# Side-chain changes at the interface between a minibinder and a cupin protein

The surface that the binder covers is made mostly of loops, with a few neighbouring strand residues. It offers nonpolar side chains, glycines that leave the backbone open to close approach, and scattered polar and acidic groups. It belongs to a cupin type-2 domain-containing protein from the PVC group, and the design placed against it is a helical minibinder of 64 residues.

Target sequence: MKNKFLLIGLFAATSLFSEETWVHPHDDMKQYSMHGNFQKGLATKSMGAKEFEVWRASIAVGSKTPLHVHETEEVFIVLKGKIHAVVGDQEFDCIAPATLICPANIPHQLINIGDEPTDQILVLGVDSKIHNMNGDEMKLPWRE

Starting binder sequence: MSDFSPSEREAIAAMVRISNLQRAGDLEEARRLAREQARRPGEEPYAKMFDFMGEQVEEQEAAQ

The predicted pose of the binder on its target:
């Protein structure tokens, strides 16, 4: 009696979720590093995201991102640290906790001006291509 | 603070203007400016990026 209910309920739930993973624990995610920039793909196209990608990033003390361009709007949710942001022809300090909205196709660069590593969550379009200033597409390993 | 060359600053300003026009829905002017910038003397290091921006606008125009 109890076994039949457990088998039916488990059967339906297991069948639906066995080929598709909806929960992605952060501790299992690979961290990538390039020149003091640390990145994790929290929700990416390759993980099954259909509309948005979400990344977690950290910039080491004294480090900065390259100047680059995203094809879609990018939202930075800054949880820790002090960031000097260059966004197009404007510059300003983004001190945690803060949100920065960078419009599509506007060049930007983030510079850690604090005394600790930064911590931010990034949200962008799932199909956003990212280019350096000369127009070469940047291949980012955490998106694979 | 930032240490961009005059050429980089000019390219950044042009990209900002193209992006603003595109987001405002002025696709004809966004396309014209992007393609003009790609051919401007002194902008050769950025020409490929301006052409990508122009191509993106043209795809958006065709989808309307």
């Amino acid at each position: 009696m109890k076994n039949k209910f457990l088998l039916i309920g488990l059967f339906a739930a297991t069948s639906l979720f066995s080929e598709e993973t909806w929960v992605h624990p952060h501790d299992d995610m690979k961290q990538y590093s390039m020149h003091g920039n640390f990145q994790k793909g929290l929700a990416t196209k390759s993980m099954g995201a259909k509309e948005f990608e979400v990344w977690r990033a950290s910039i080491a003390v004294g480090s900065k991102t390259p100047l680059h361009v995203h094809e879609t709007e990018e939202v930075f949710i800054v949880l820790k640290g002090k960031i000097h942001a260059v966004v197009g022809d404007q510059e300003f300090d983004c001190i945690a906790p803060a949100t920065l909205i960078c419009p599509a196709n506007i060049p930007h660069q983030l510079i850690n001006i604090g005394d600790e590593p930064t911590d931010q969550i990034l949200v962008l379009g799932v199909d956003s291509k990212i280019h350096n200033m000369n127009g070469d597409e940047m291949k980012l390993p955490w998106r694979e | 603070m930032s240490d961009f060359s005059p050429s980089e600053r000019e390219a950044i300003a042009a990209m900002v203007r193209i992006s603003n026009l595109q987001r405002a829905g002025d696709l004809e002017e966004a396309r014209r400016l992007a393609r003009e910038q790609a051919r401007r003397p002194g902008e050769e290091p950025y020409a490929k990026m301006f052409d990508f921006m122009g191509e993106q606008v043209e795809e958006q125009e065709a989808a309307q």

In the starting design, the binder's N-terminal loop hydrogen-bonds to target Glu91 and rests on target Leu67 and Val86. Helix 1 lies across target Gly88 and the target loop from Pro103 to Pro107. Helix 3 meets target Val69 and Asn105 and covers the target loop from His131 to Asp136.

All structures and effects on binding described here are computed, from a model's assessment of each predicted interface, and none is measured. Each variant is made from the best design so far, called the incumbent, and is compared with it. Substitutions always refer to the binder.

## 1. M53H and G54A

Together, M53H and G54A are predicted to boost binding. His53 in helix 3 lies against target Asn105, as the methionine did, while position 54 has no steady target contact before or after. Elsewhere, binder Gln22 gains a hydrogen bond to target Asn105, and binder Glu8 settles against target Leu67. A polar ring may suit the asparagine amide, and alanine generally steadies a helix better than glycine, but the two contributions cannot be separated. Both substitutions are carried forward.

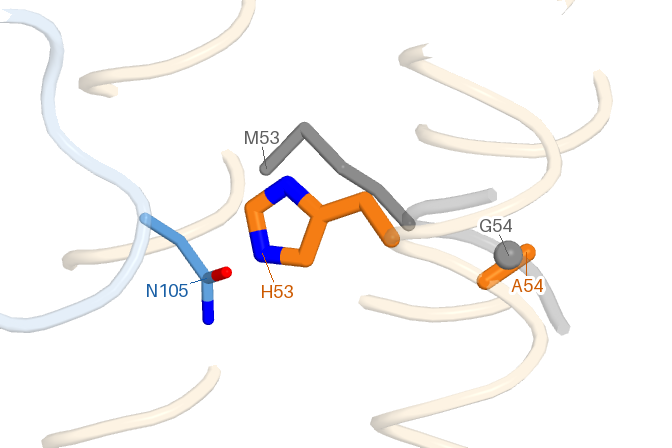
M53H and G54A are shown with target Asn105, with old side chains in gray, new ones in orange and the target in blue. Each close-up shows one of several predicted models, with close polar atoms joined by dashes; the text counts only contacts that most of the models share.

## 2. P45H and H53Q

With P45H and H53Q, the modelled interaction gets weaker. Binder Pro45 only grazes target Met133 and Asn134, whereas histidine packs against the latter. At position 53, however, glutamine keeps little of the contact with target Asn105. Binder Phe52 shifts from target Gly135 to Glu71, and binder Glu8 leaves target Leu67. Looser packing at the target's Asn105 is a plausible cause, although either substitution could be responsible, and neither is kept.

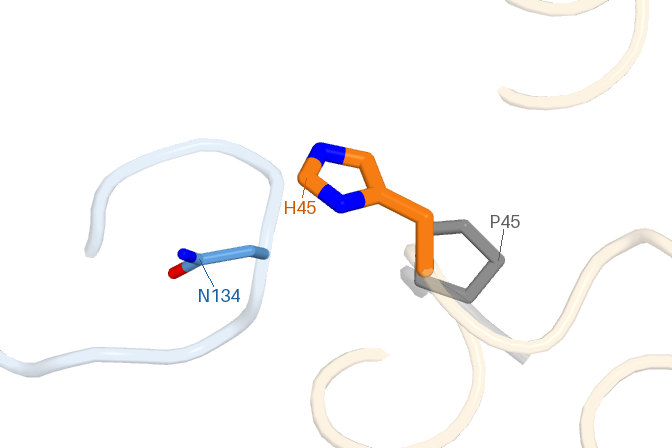
P45H is shown beside target Asn134.

## 3. R23K and K48P

The pair R23K and K48P is predicted to diminish binding. Binder Lys48 lies on target Gly135 and forms a salt bridge with target Asp136. Proline has neither the reach nor the charge for this, and may also distort helix 3. In helix 1, Lys23 only brushes target Pro103, where arginine packs. Hydrogen bonds from binder Gln22 to target Asn105 and from binder Gln56 to the backbone of target Glu71 also disappear. Both sites lose contact, so the cost cannot be assigned to one.

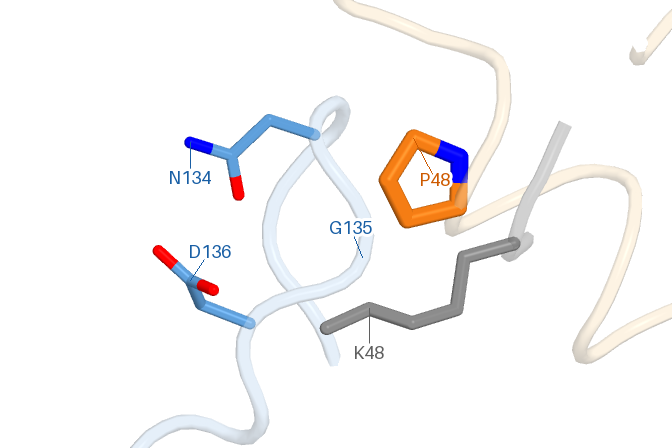
K48P is shown with target Asn134, Gly135 and Asp136.

## 4. E8P and S19Y

The modelled interaction becomes far weaker with E8P and S19Y. In the incumbent, Glu8 rests on target Leu67, while Ser19 hydrogen-bonds to the backbone of target Ala104 and fits against target Asn105 and Ile106. The variant cannot be placed reliably on the target, so its contacts are unknown. Proline could disturb helix 1, and tyrosine could be too large for the space that serine occupies.

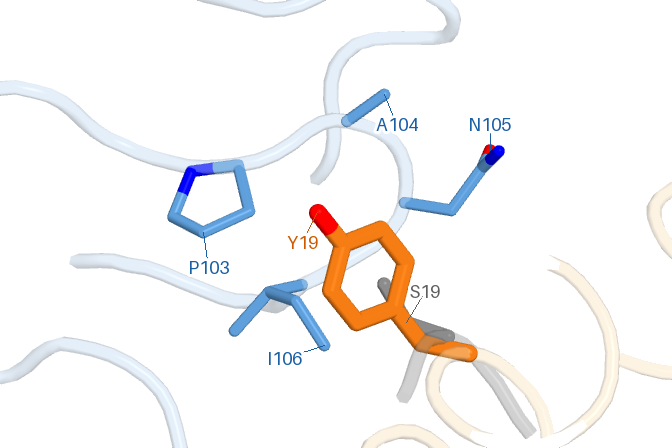
S19Y is shown with target Pro103, Ala104, Asn105 and Ile106.

## 5. R23M

On its own, R23M is predicted to diminish binding. Methionine makes only slight contact with target Pro103, and binder Glu8 loses its packing on target Leu67. Lysine, which retains the charge, also falls away from this proline in variant 3. Arginine's length and flat guanidinium group may therefore supply something that charge or hydrophobicity alone does not. Binder Arg23 stays.

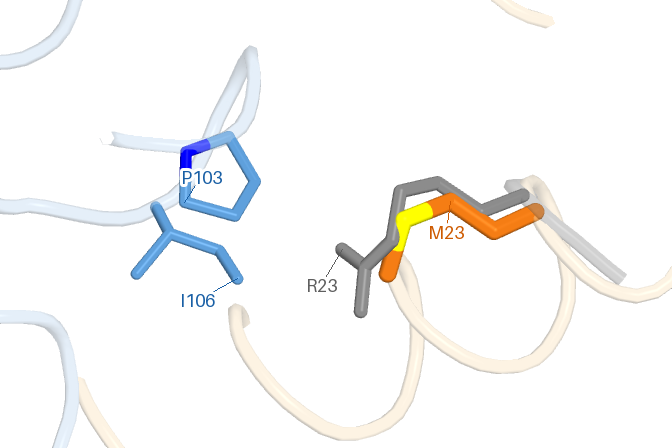
R23M is shown near target Pro103 and Ile106.

## 6. E43M

E43M makes the modelled interaction stronger. The position lies in a binder loop, and neither glutamate nor methionine has a lasting contact with the target, so the contacts do not explain the gain. An indirect effect on the loop or on the binder's overall charge is possible. This variant becomes the incumbent.

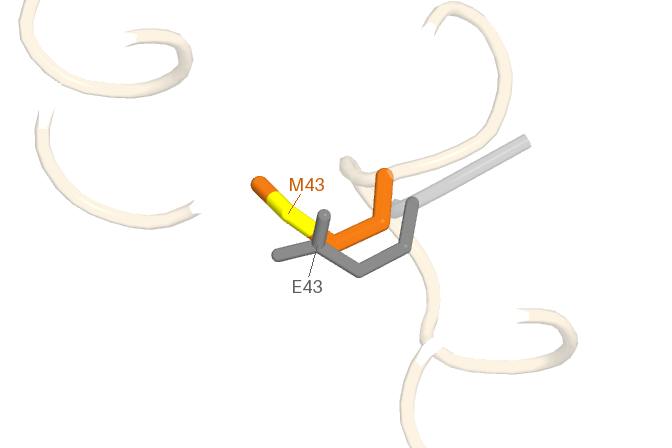
E43M is shown with no target residue close enough to be drawn.

## 7. F4L and F52K

Combining F4L with F52K is predicted to boost binding. Binder Phe4 packs against target Leu67 and Val86, whereas the smaller leucine only skims these and target Gln109. In helix 3, Lys52 keeps the contact with target Gly135 but gives up target His131. New salt bridges join binder Asp3 to target Lys64 and binder Arg9 to target Glu91. Binder Met49 also moves from target Gly135 onto target Met133, which binder Met15 releases.

Removing the aromatic rings may let the binder settle into a position with better charge pairing, although neither substitution is tested alone. Both pass into the new incumbent.

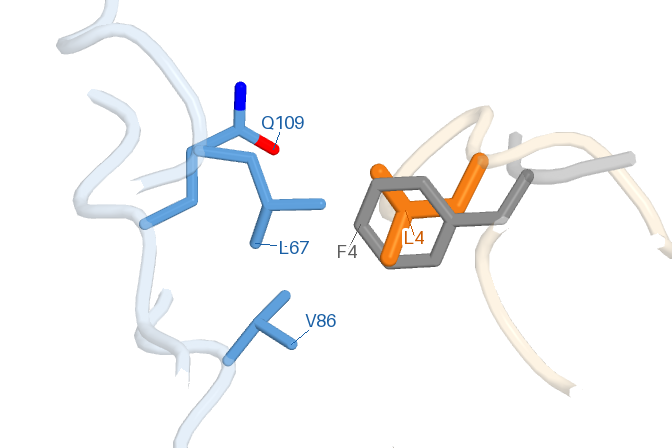
F4L is shown with target Leu67, Val86 and Gln109.

## 8. E59R

Predicted binding is essentially unchanged by E59R. Glu59 in helix 3 has no steady partner on the target, while arginine reaches target Glu71 and forms a salt bridge. The attraction may be offset by the cost of ordering a flexible side chain and removing water from the charges. The incumbent is retained.

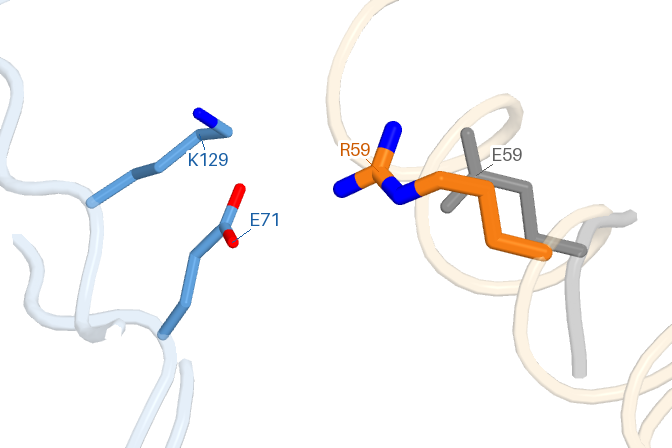
E59R is shown with target Glu71 and Lys129.

## 9. A13E and E59R

A13E together with E59R leaves the modelled interaction about as strong as before. Ala13 in helix 1 has no steady target contact, and glutamate only just reaches target Asp89, itself an acid. Binder Arg59 again pairs with target Glu71, but here it also lies near the like charge of target Lys129, which may cancel some of the attraction. Neither substitution is adopted.

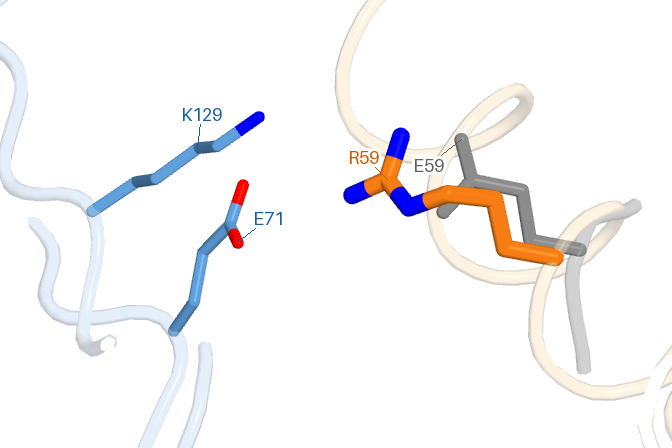
E59R is shown in this variant alongside target Glu71 and Lys129.

## 10. A13E and S19G

When A13E is paired with S19G, the modelled interaction gets weaker. Binder Glu13 again brushes target Asp89. In the current incumbent, Ser19 hydrogen-bonds to the backbone of target Asn105, whereas glycine has no hydroxyl and makes only a faint contact with target Ile106. Since A13E carries no evident cost in variant 9, the missing serine is the likelier cause.

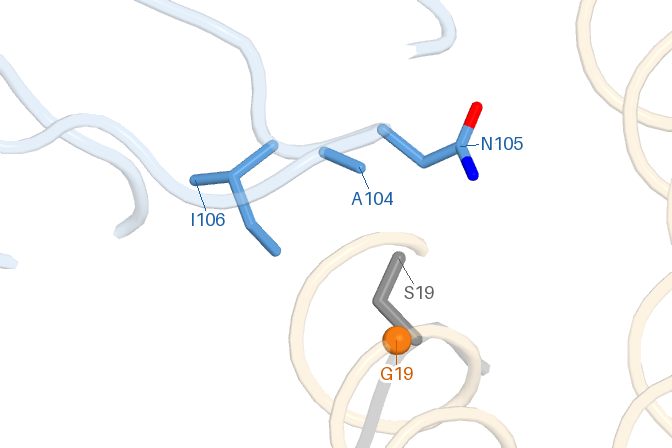
S19G is shown with target Ala104, Asn105 and Ile106.

## 11. S19G

S19G alone is predicted to diminish binding. The hydrogen bond to the backbone of target Asn105 is lost, and no steady contact replaces it. This substitution is thus enough to account for the preceding result. Serine probably suits the site because it brings a hydroxyl to the target backbone with little bulk, although glycine may also loosen helix 1.

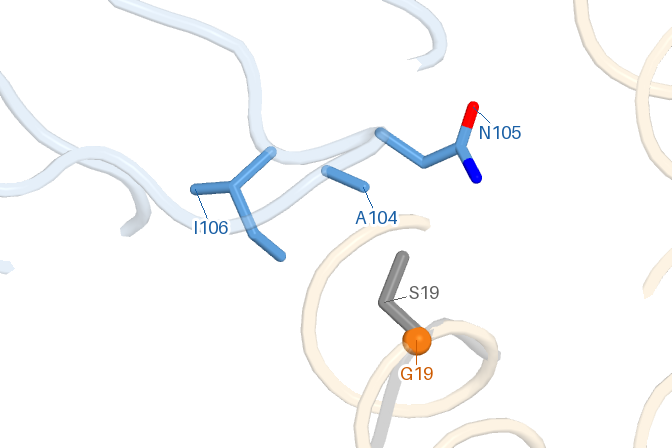
The single substitution S19G is shown beside target Ala104, Asn105 and Ile106.

## 12. L4M and M49H

A much weaker modelled interaction follows from L4M and M49H. Binder Met4, like leucine, makes only light contact with target Leu67 and Val86. Binder Met49 packs against target His131 and Met133, but histidine lies on target Val69 instead. Binder Ile12 and Met15 take up contact with target Met133, and binder Lys52 hydrogen-bonds to the backbone of target Gly135.

Meanwhile, binder Met1, Ser2 and Asp3 lose their respective contacts with target His84, Glu91 and Lys64. The cost may come from this release of the N-terminus, from replacing a flexible nonpolar chain with a polar ring at position 49, or from both.

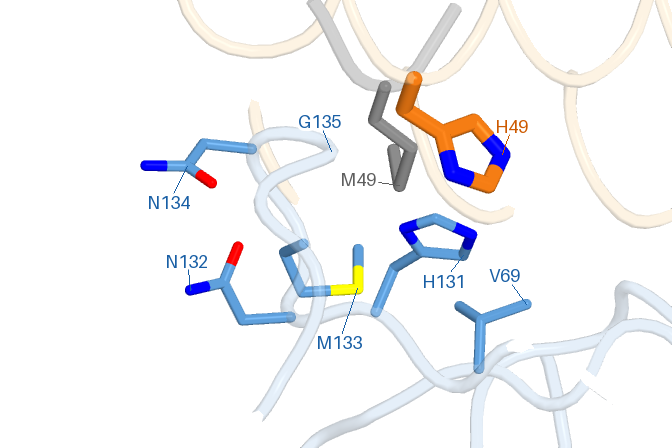
M49H is shown with target Val69 and the target loop from His131 to Gly135.

## 13. E8D

E8D has no appreciable effect on predicted binding. In the incumbent, Glu8 of helix 1 only grazes target Leu67 and Met133, while aspartate sits more firmly on the leucine. The charge is conserved, and a carboxylate probably gains little from lying against a nonpolar side chain. The incumbent keeps its glutamate.

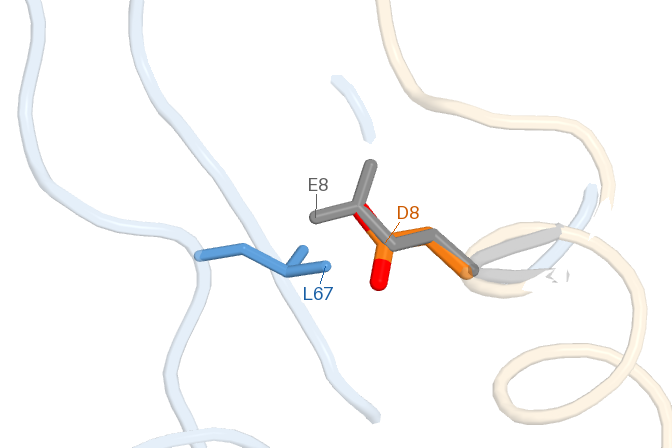
E8D is shown next to target Leu67.

## 14. E8D and V16A

E8D with V16A is predicted to diminish binding sharply. Binder Asp8 again rests on target Leu67. Val16 in helix 1 packs against target Gly88, Asp89 and Ile106, whereas alanine scarcely reaches the glycine and aspartate and loses the isoleucine. Binder Ser19 gains packing on target Asn105, but the hydrogen bonds from binder Ser2 to target Glu91 and from binder Gln22 to target Asn105 are lost.

Because E8D alone is neutral, the comparison points to V16A. The branched valine appears to fill a space between two target loops that a methyl group cannot span.

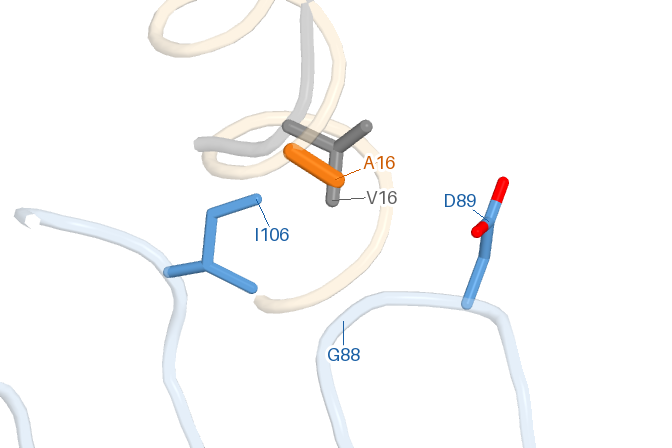
V16A is shown with target Gly88, Asp89 and Ile106.

## 15. S19Y and M49H

With S19Y and M49H, the modelled interaction gets far weaker. Binder Tyr19 trades the serine's hydrogen bond to the target backbone for packing on target Pro103 and Ile106. Binder His49 contacts target Val69, Asn105 and His131 but leaves target Met133, which binder Ile12 and Met15 now meet. Binder Ser2 and Arg9 both lose target Glu91, and binder Ile12 loses target Leu67.

The new rings may gain their contacts by displacing the rest of the binder. Each substitution also appears in another variant with a large predicted loss, but neither is isolated.

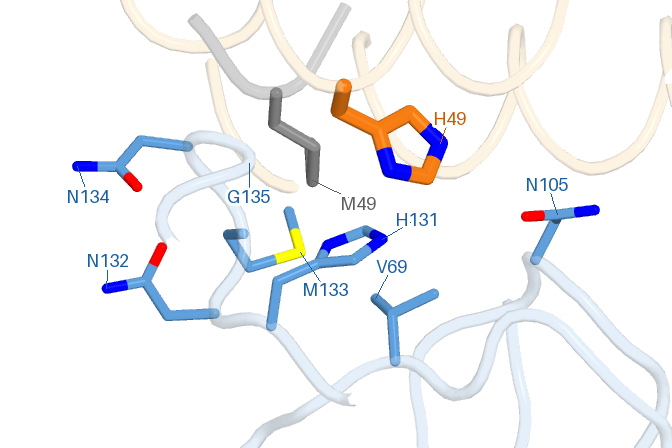
M49H is shown with target Val69, Asn105 and the target loop from His131 to Gly135.

## 16. Y46E

Y46E is predicted to diminish binding. Tyrosine and glutamate at this helix 3 position both lie against target Met133, but the variant loses the hydrogen bond from binder Gln22 to target Asn105. An aromatic face is generally a better partner for methionine than a carboxylate is, so the contact probably persists in a less favorable form. Binder Tyr46 is retained.

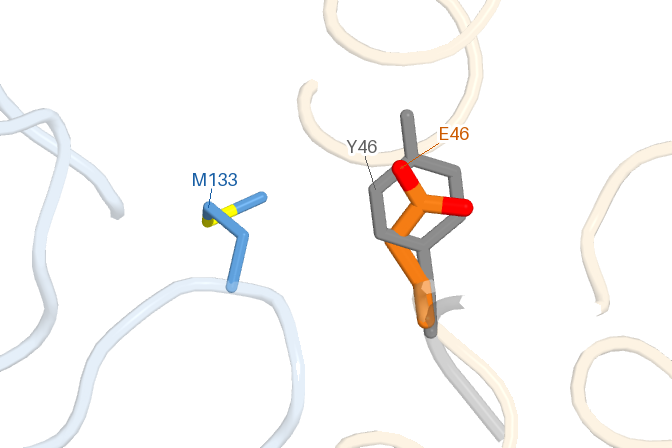
Y46E is shown against target Met133.

## 17. M1N and E8K

M1N and E8K together weaken the modelled interaction greatly. Binder Met1 packs against target His84, whereas asparagine makes a backbone hydrogen bond to target Glu91. Binder Lys8, like glutamate, only brushes target Leu67 and Met133. Although binder His53 gains a hydrogen bond to target Asn105, binder Ser2 and Arg9 lose target Glu91, and binder Asp3 loses target Lys64. Either the altered terminus or the charge reversal beside binder Arg9 could upset this polar network, and neither is carried forward.

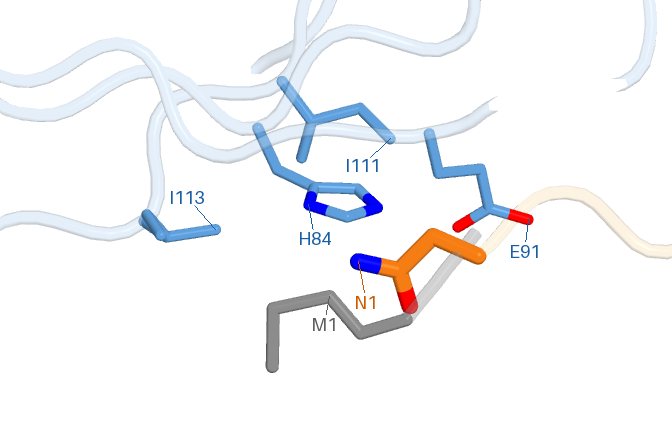
M1N is shown with target His84, Glu91, Ile111 and Ile113.

## The resulting design and what the target favors

The best design overall is variant 7, which carries F4L, E43M, F52K, M53H and G54A. Its modelled interaction is far stronger than that of the starting design, and its interface is predicted with confidence.

Final binder sequence: MSDLSPSEREAIAAMVRISNLQRAGDLEEARRLAREQARRPGMEPYAKMFDKHAEQVEEQEAAQ

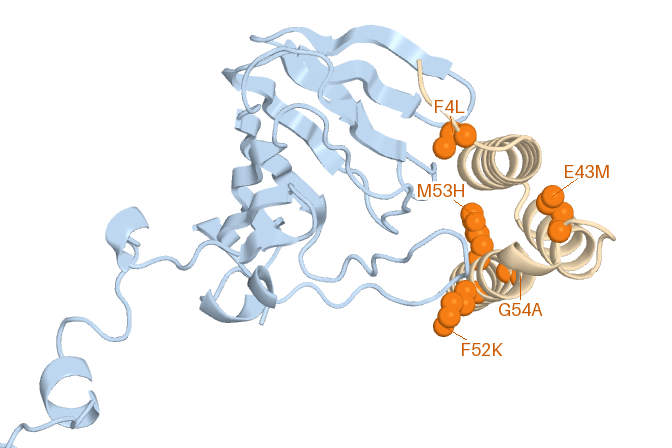
The final complex is shown with the target in pale blue, the binder in pale orange and the side chains that differ from the start as orange spheres.

In helix 1, the predictions favor nonpolar side chains at Ile12, Met15 and Val16, which together cover target Leu67, Gly88, Asp89, Ile106 and Pro107. The evidence is clearest at position 16, where valine is much preferred to alanine. They also favor a small hydrogen-bonding residue at binder position 19, and arginine over methionine at 23, although that arginine is not among the final design's steady contacts. Target Asn105 is a focus for both helices, met by the polar binder residues Ser19, Gln22, His53 and Gln56.

In helix 3, the favored arrangement sets aromatic Tyr46 and flexible, nonpolar Met49 against target Met133, with the positive Lys48 beside target Asp136. Near the binder's N-terminus, it keeps Met1 on target His84, Asp3 paired with target Lys64, and Ser2 and Arg9 engaged with target Glu91. Part of this network is missing in every variant that has a large predicted loss and can still be placed on the target.

The predictions argue against trimming binder Val16 or Ser19 and against putting an acid at position 46. Less certainly, since these changes occur only in pairs, they disfavor proline at 8 or 48, tyrosine at 19 and histidine at 49. An added salt bridge from position 59 brings no predicted gain. On this surface, the predictions favor changes that preserve the close fit of both helices and the polar contacts of the binder's N-terminus.